# Fitting a nanobody to a bacterial DNA-binding protein

The target is a bacterial DNA-binding protein, or possibly one domain of it: MVLTDKNNVIEALSALAEREKIPSATFFGIGFAGVATFGFYDFDDKVFIPKTYNNMELASLTGSIAWQNGKPSIHAHGTTTGADYVASGGHILDLEVGTGSIEITILRHEQKLERKIDPAIQANVLQVR

The starting binder is a nanobody: QVKLEESGGGLVQAGGSLRLSCAASGSLFRFLNMGWFRQAPGKEREFVADILLGGGLTYYADSVKGRFTIYRDNYKNTVYLQMNSLKPEDTAVYYCNAQDSSGFASYWGQGTQVTVSS

Predicted structure:
């Protein structure tokens, strides 16, 4: 999958999962991000602390497609670098293509996988048997 | 913590319309997928509609397609569900849901009752 022209990566992956009936997948990508927002989870306040970067190289994108509550669950982490080659990254809250492209390789799996909140560890855990 | 406050529920005659609203607290709204679920008495909670963080993509349960419309206003931190051509089987408590794309951060409203009389 190759995305251009301000396409939203999270929306594109979700649409693909619905359209192609993807049971589960692993994906990775590279390219140029117009907007990348990472989130660091604050367990005390139970919210992500967001940080947004603009016009950055997308040095890595890694994640999985699963299902939760009847809809796609896109779990993505990534790394951006700028002109100073300093890397920043983590959990992706939002990712948008800029003037370049983001190319994403998607490996479809046969088994439908779901995510479920595990209250004992306060995490959204991929359910694998 | 993101708090969700639903409003707009009530009693309506079959064939009528209602608009549900869900206002979200905090600055994270634009990074969240927003959705509506419903639960009728004695039934499991079921998906109704979803609108992704970018606002360009919406999804609907088959039972509501063509009758319900979800939309969001990022300035007001609010998601709406316009419900037209209501049927008695649409009677349920409607819950607003907000999630990041992974579902790790997930927030629910308290619910608003919709009752459709025949």
């Amino acid at each position: 999958m190759v995305l251009t022209d301000k396409n939203n990566v999270i929306e594109a992956l979700s649409a693909l999962a619905e359209r192609e009936k993807i049971p589960s997948a692993t994906f990775f990508g590279i390219g140029f991000a117009g907007v990348a927002t990472f989130g660091f989870y604050d367990f005390d306040d139970k919210v992500f602390i967001p940080k947004t970067y603009n016009n950055m190289e997308l040095a890595s994108l890694t994640g999985s497609i699963a299902w939760q509550n009847g809809k796609p669950s896109i779990h993505a982490h990534g790394t951006t670098t700028g002109a100073d080659y300093v890397a920043s990254g983590g959990h992706i809250l939002d990712l948008e293509v800029g003037t370049g492209s983001i190319e994403i390789t998607i490996l479809r799996h046969e088994q439908k996988l779901e995510r479920k909140i595990d209250p004992a560890i306060q995490a959204n855990v991929l359910q694998v048997r | 913590q993101v708090k969700l406050e639903e409003s707009g529920g009530g009693l309506v005659q079959a064939g009528g319309s209602l608009r549900l609203s869900c206002a979200a607290s905090g600055s994270l709204f634009r990074f969240l997928n927003m959705g509506w679920f419903r639960q009728a008495p004695g039934k499991e909670r079921e998906f109704v509609a979803d609108i992704l963080l970018g606002g360009g993509l919406t999804y609907y349960a088959d039972s509501v397609k063509g009758r319900f419309t979800i939309y969001r206003d990022n300035y007001k931190n609010t998601v709406y569900l316009q419900m037209n051509s209501l049927k008695p089987e649409d009677t349920a408590v409607y819950y607003c849901n907000a999630q990041d794309s992974s579902g790790f951060a997930s927030y629910w409203g308290q619910g608003t009752q919709v009752t459709v009389s025949s």

The site has a helical part, around target E11 and A15, which meets the binder's CDR2 loop. CDR3 lies against strands carrying target F48, I74 and N124, while CDR1 sits by target T37 and P50.

Numbering runs sequentially along each chain, without an antibody scheme, and residues are the binder's unless marked as the target's. Each candidate is made from, and compared with, the best design so far, called the reference. All structures and outcomes are computed predictions, untested by experiment.

## Contacts across the three loops

If F31H and Q99E are made, does binding suffer? No, it is predicted to improve, and this candidate becomes the reference. In CDR1, histidine keeps the contact with target T37 and trades target P50 and L93 for a hydrogen bond to target D94. In CDR3, Q99 only grazes target K71, whereas glutamate forms a salt bridge with it. Either polar pairing could explain the gain.

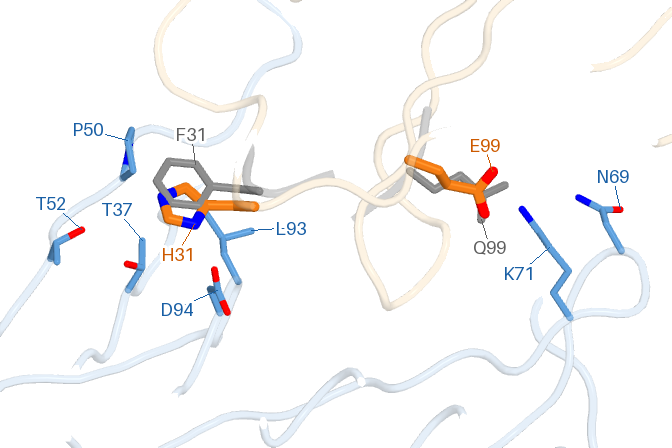
F31H and Q99E near target T37, K71 and D94, with old side chains gray, new ones orange and target residues blue. Here and below, any dashes link polar atoms that lie close in one sampled model; some don't hold up in repeat predictions, and the text doesn't count them.

What are G56R and S102F likely to do to binding? The prediction is that they enhance it, so both join the reference. R56 keeps the backbone hydrogen bond to target E11 and adds a bond to target N7. F102 gives up serine's backbone pairing with target I74 but nestles against target I74, H75, H91, R115 and N124. The ring plausibly fills space that serine leaves empty, though either edit may contribute.

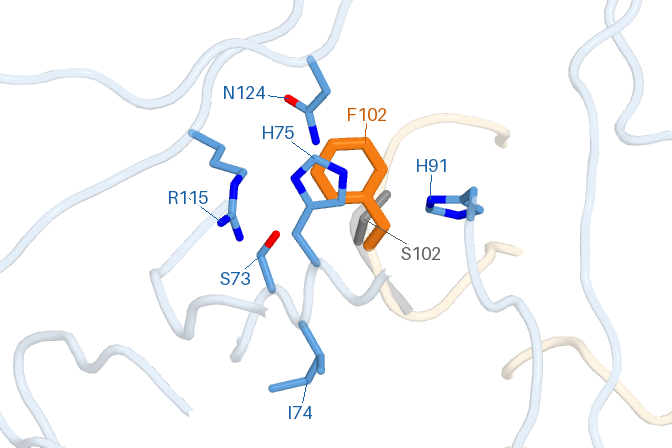
S102F among target I74, H75, H91, R115 and N124.

Is the candidate with G55D and G103L a stronger or a weaker binder? Far weaker, by prediction. In the reference, the G55 backbone bonds to target E11, and the G103 backbone to target Q68 and N124. The candidate cannot be placed reliably. Such close backbone approaches may leave little room for side chains.

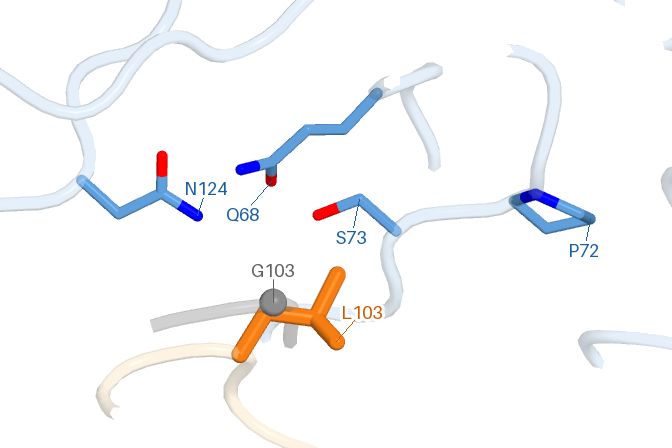
G103L laid onto the reference pose, near target Q68, S73 and N124.

## Beside target K71

Should D50I be considered a downgrade? No, it is modelled as a lateral move, and the reference keeps D50. This CDR2 position exchanges a salt bridge with target K71 for nonpolar contact with the same lysine. The bridge may be dispensable because E99 also pairs with that charge.

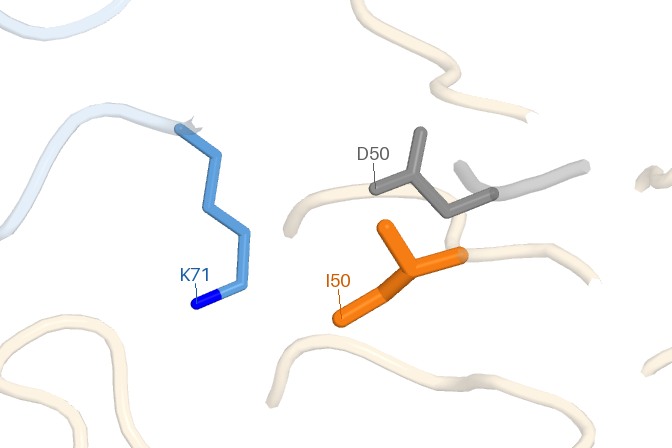
D50I beside target K71.

## CDR3 on the strands, with nearby CDR2

With F102S and F104L, does binding drop? Yes, predicted binding drops sharply. Serine regains its backbone pairing with target I74 but loses most of the ring's packing. L104 still touches target Y41, F48 and A123, yet no longer reaches target I117, Q122 or N124. Both smaller side chains probably leave the site less well filled.

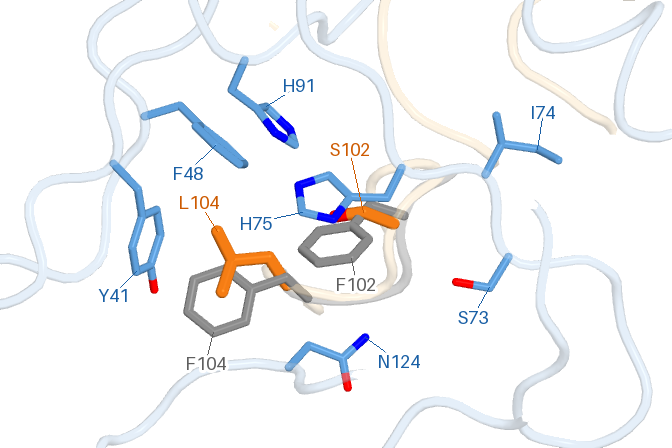
F102S and F104L with target Y41, F48, H75 and N124.

If D100M and F102Q are made, does binding suffer? Yes, it is expected to suffer badly. In the reference, D100 rests against target F48 and F102 lies beside target H75 and H91. Losing the ring is a plausible cost, but with no dependable structure for the candidate, contacts cannot settle the cause.

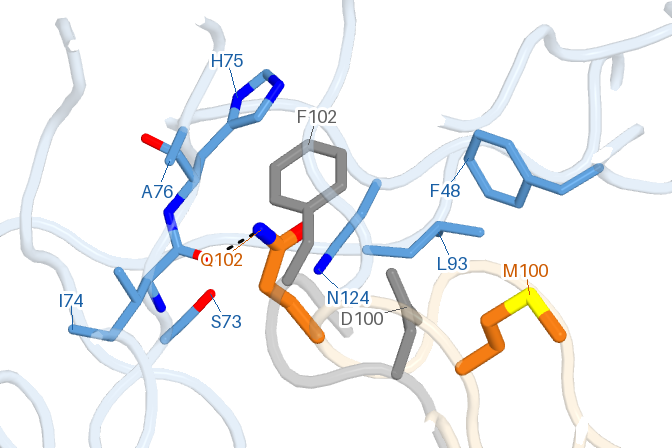
D100M and F102Q near target F48, I74 and H75.

What are S101E and Y107W likely to do? They are predicted to diminish binding greatly. S101 pairs backbone to backbone with target I74, and Y107 hydrogen-bonds to the backbone of target K46. The new contacts are uncertain. Glutamate may crowd the backbone pairing, while tryptophan is bulkier than tyrosine and lacks its hydroxyl.

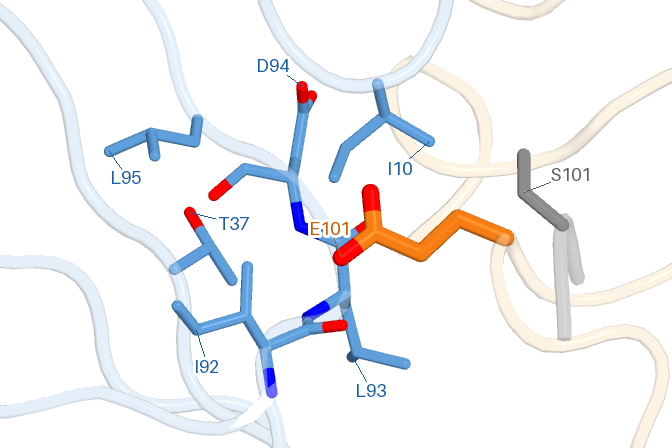
S101E laid onto the reference pose, near target I10, L93 and D94.

Do L52G and F104G make a stronger or a weaker binder? A much weaker one, the modelling suggests. Position 52 loses its hold on target E11. Where F104 presses broadly against the target, including the rings of target Y41 and F48, glycine only brushes the surface. Lost packing at either position is the likely cost.

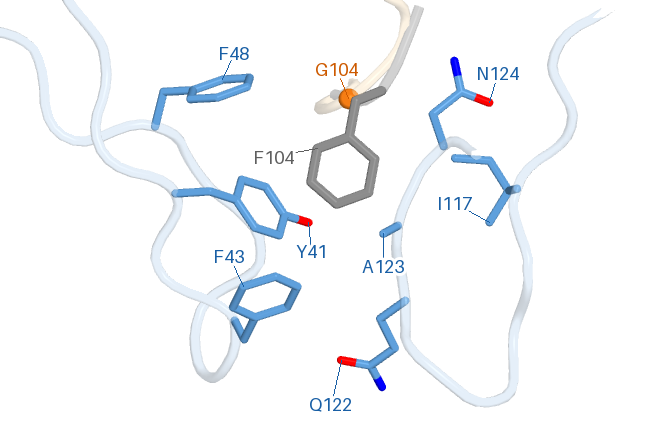
F104G with target Y41, F48, Q122 and A123.

Is F102Y a step down from the reference? No, it is computed to be about level, and F102 stays. Tyrosine preserves the packing with target H75, H91, R115 and N124, loses that with target I74, and adds a hydrogen bond to the backbone of target N124. Either ring seems to suit this spot.

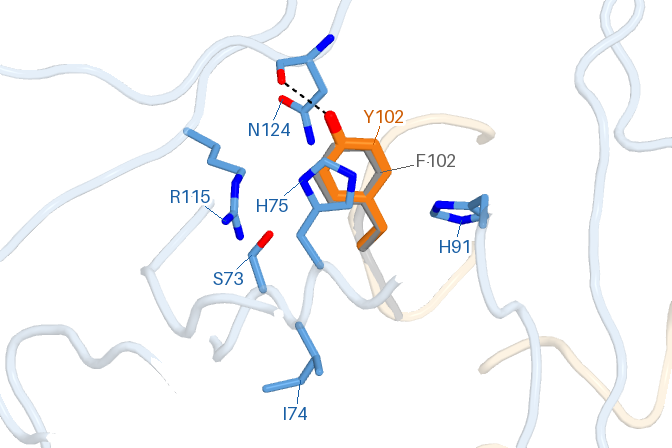
F102Y among target H75, H91, R115 and N124.

Does binding drop with S101M and F104Y? Yes, it falls steeply in the prediction. No trustworthy arrangement emerges to show what becomes of the S101 bond to target I74 or the F104 packing against target Y41 and F48. Both edits add bulk, so crowding is possible at either position.

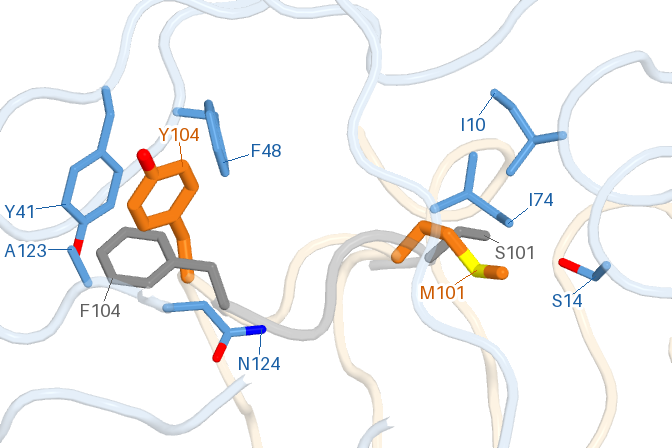
S101M and F104Y near target I10, Y41, F48 and I74.

If L52M and F102S are made, does binding suffer? Yes, predicted binding weakens. Methionine keeps the contact with target E11 and also reaches target S14, but the G54 backbone bond to target E11 disappears. Serine again gives up packing against target H91 and R115. This fits a preference for a ring at 102, without isolating it.

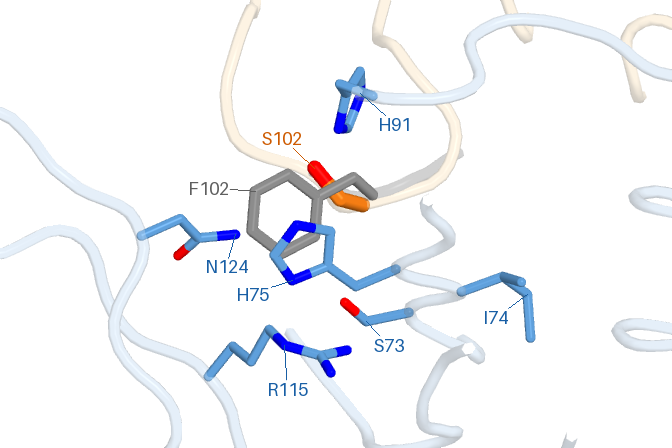
F102S with target I74, H75, H91 and R115.

## CDR2 on the helix, and the CDR3 turn

What is L57V likely to do to binding? It is predicted to enhance it, and this candidate becomes the reference. Like leucine, valine lies against target E11 and A15, and its backbone also bonds to target E11. The shorter, beta-branched side chain may help the loop settle against the helix.

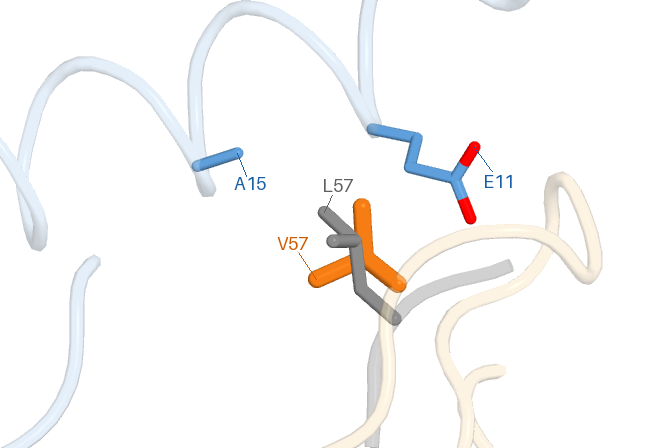
L57V beside target E11 and A15.

Does L53W give a stronger or a weaker binder? A far weaker one, by computation. Leucine fits among target N8, I10, E11 and D94, whereas the tryptophan candidate finds no convincing placement. Its double ring is probably too large for that space.

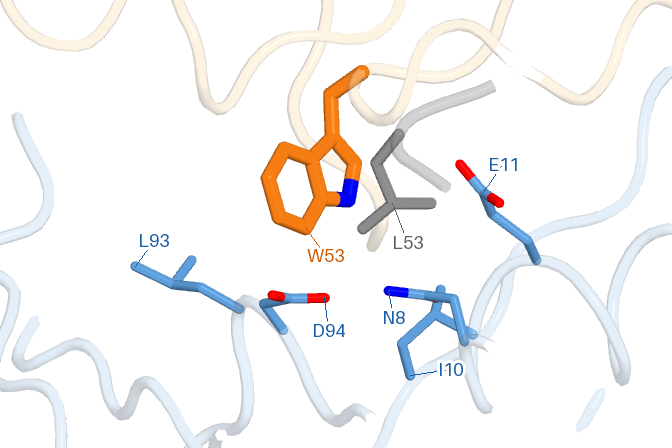
L53W among target N8, I10, E11 and D94.

Should F102Y with G103L count as a downgrade? Yes, a large one is predicted. L103 loses glycine's backbone bonds to target Q68 and N124 and makes only glancing contact. Y102 still lies against target H75 and H91 but loses the backbone bond to target S73. Since F102Y alone is about neutral in the earlier reference, G103L is the likely cause, perhaps by distorting the loop.

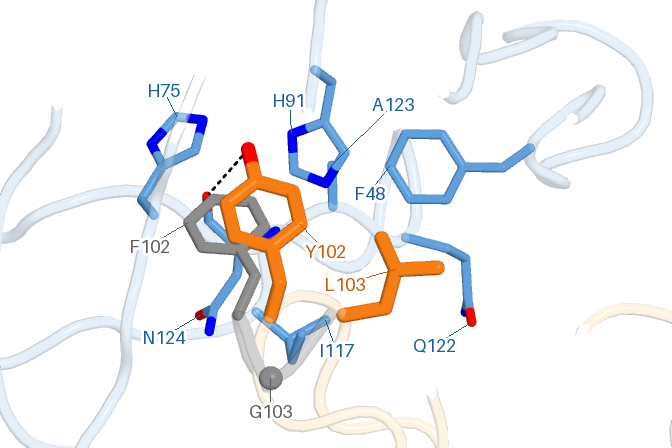
F102Y and G103L near target F48, H91, I117 and N124.

With G55P and D100N, does binding drop? Yes, modelled binding drops a long way. In the reference, G55 bonds through its backbone to target E11, while D100 just skims target F48. The candidate's placement is unresolved. Proline has no backbone NH to donate and restricts loop shape, which may explain the loss, though D100N could contribute.

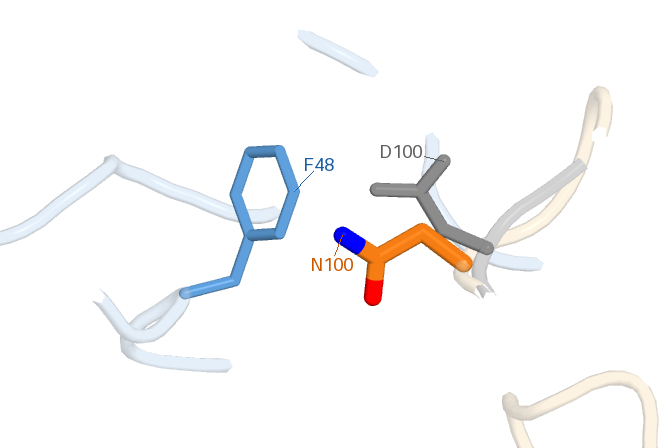
D100N laid onto the reference pose, beside target F48.

If R56K and D100S are made, does binding suffer? Yes, it is expected to weaken. Lysine retains the backbone bond to target E11 but loses arginine's bond to target N7. S100 loses aspartate's faint contact with target F48, and the G103 bonds to target Q68 and N124 vanish. D100 might help shape CDR3, but the two edits cannot be separated.

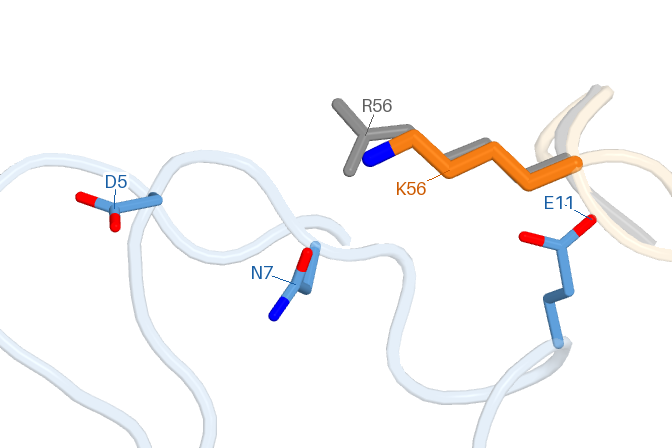
R56K near target D5, N7 and E11.

## What this target wants from a binder

The best design carries F31H, G56R, L57V, Q99E and S102F. It is predicted to bind far better than the start, with a confidently modelled interface.

Its sequence is: QVKLEESGGGLVQAGGSLRLSCAASGSLFRHLNMGWFRQAPGKEREFVADILLGGRVTYYADSVKGRFTIYRDNYKNTVYLQMNSLKPEDTAVYYCNAEDSFGFASYWGQGTQVTVSS

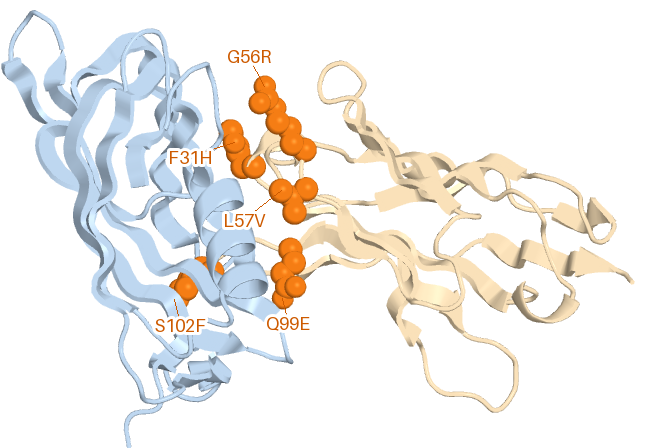
The whole final complex, with the target pale blue, the binder pale orange and side chains that differ from the start as orange spheres.

On the strands, the predictions favor two aromatic residues around a glycine: phenylalanine or tyrosine at 102, then G103 and F104. The rings supply broad packing, while G103 and the small S101 make backbone hydrogen bonds.

On the helix, they favor a CDR2 whose backbone, from G54 to V57, bonds to target E11. Leucine suits position 53, valine does better than leucine at 57, and R56 reaches target N7. Elsewhere, H31 and E99, favored as a pair, give polar partners to target D94 and K71, and position 50 accepts aspartate or isoleucine.

The predictions argue most directly against tryptophan at 53 and leucine at 103. Paired edits also caution, less specifically, against replacing G55, D100 or F104, enlarging S101, or removing the ring at 102.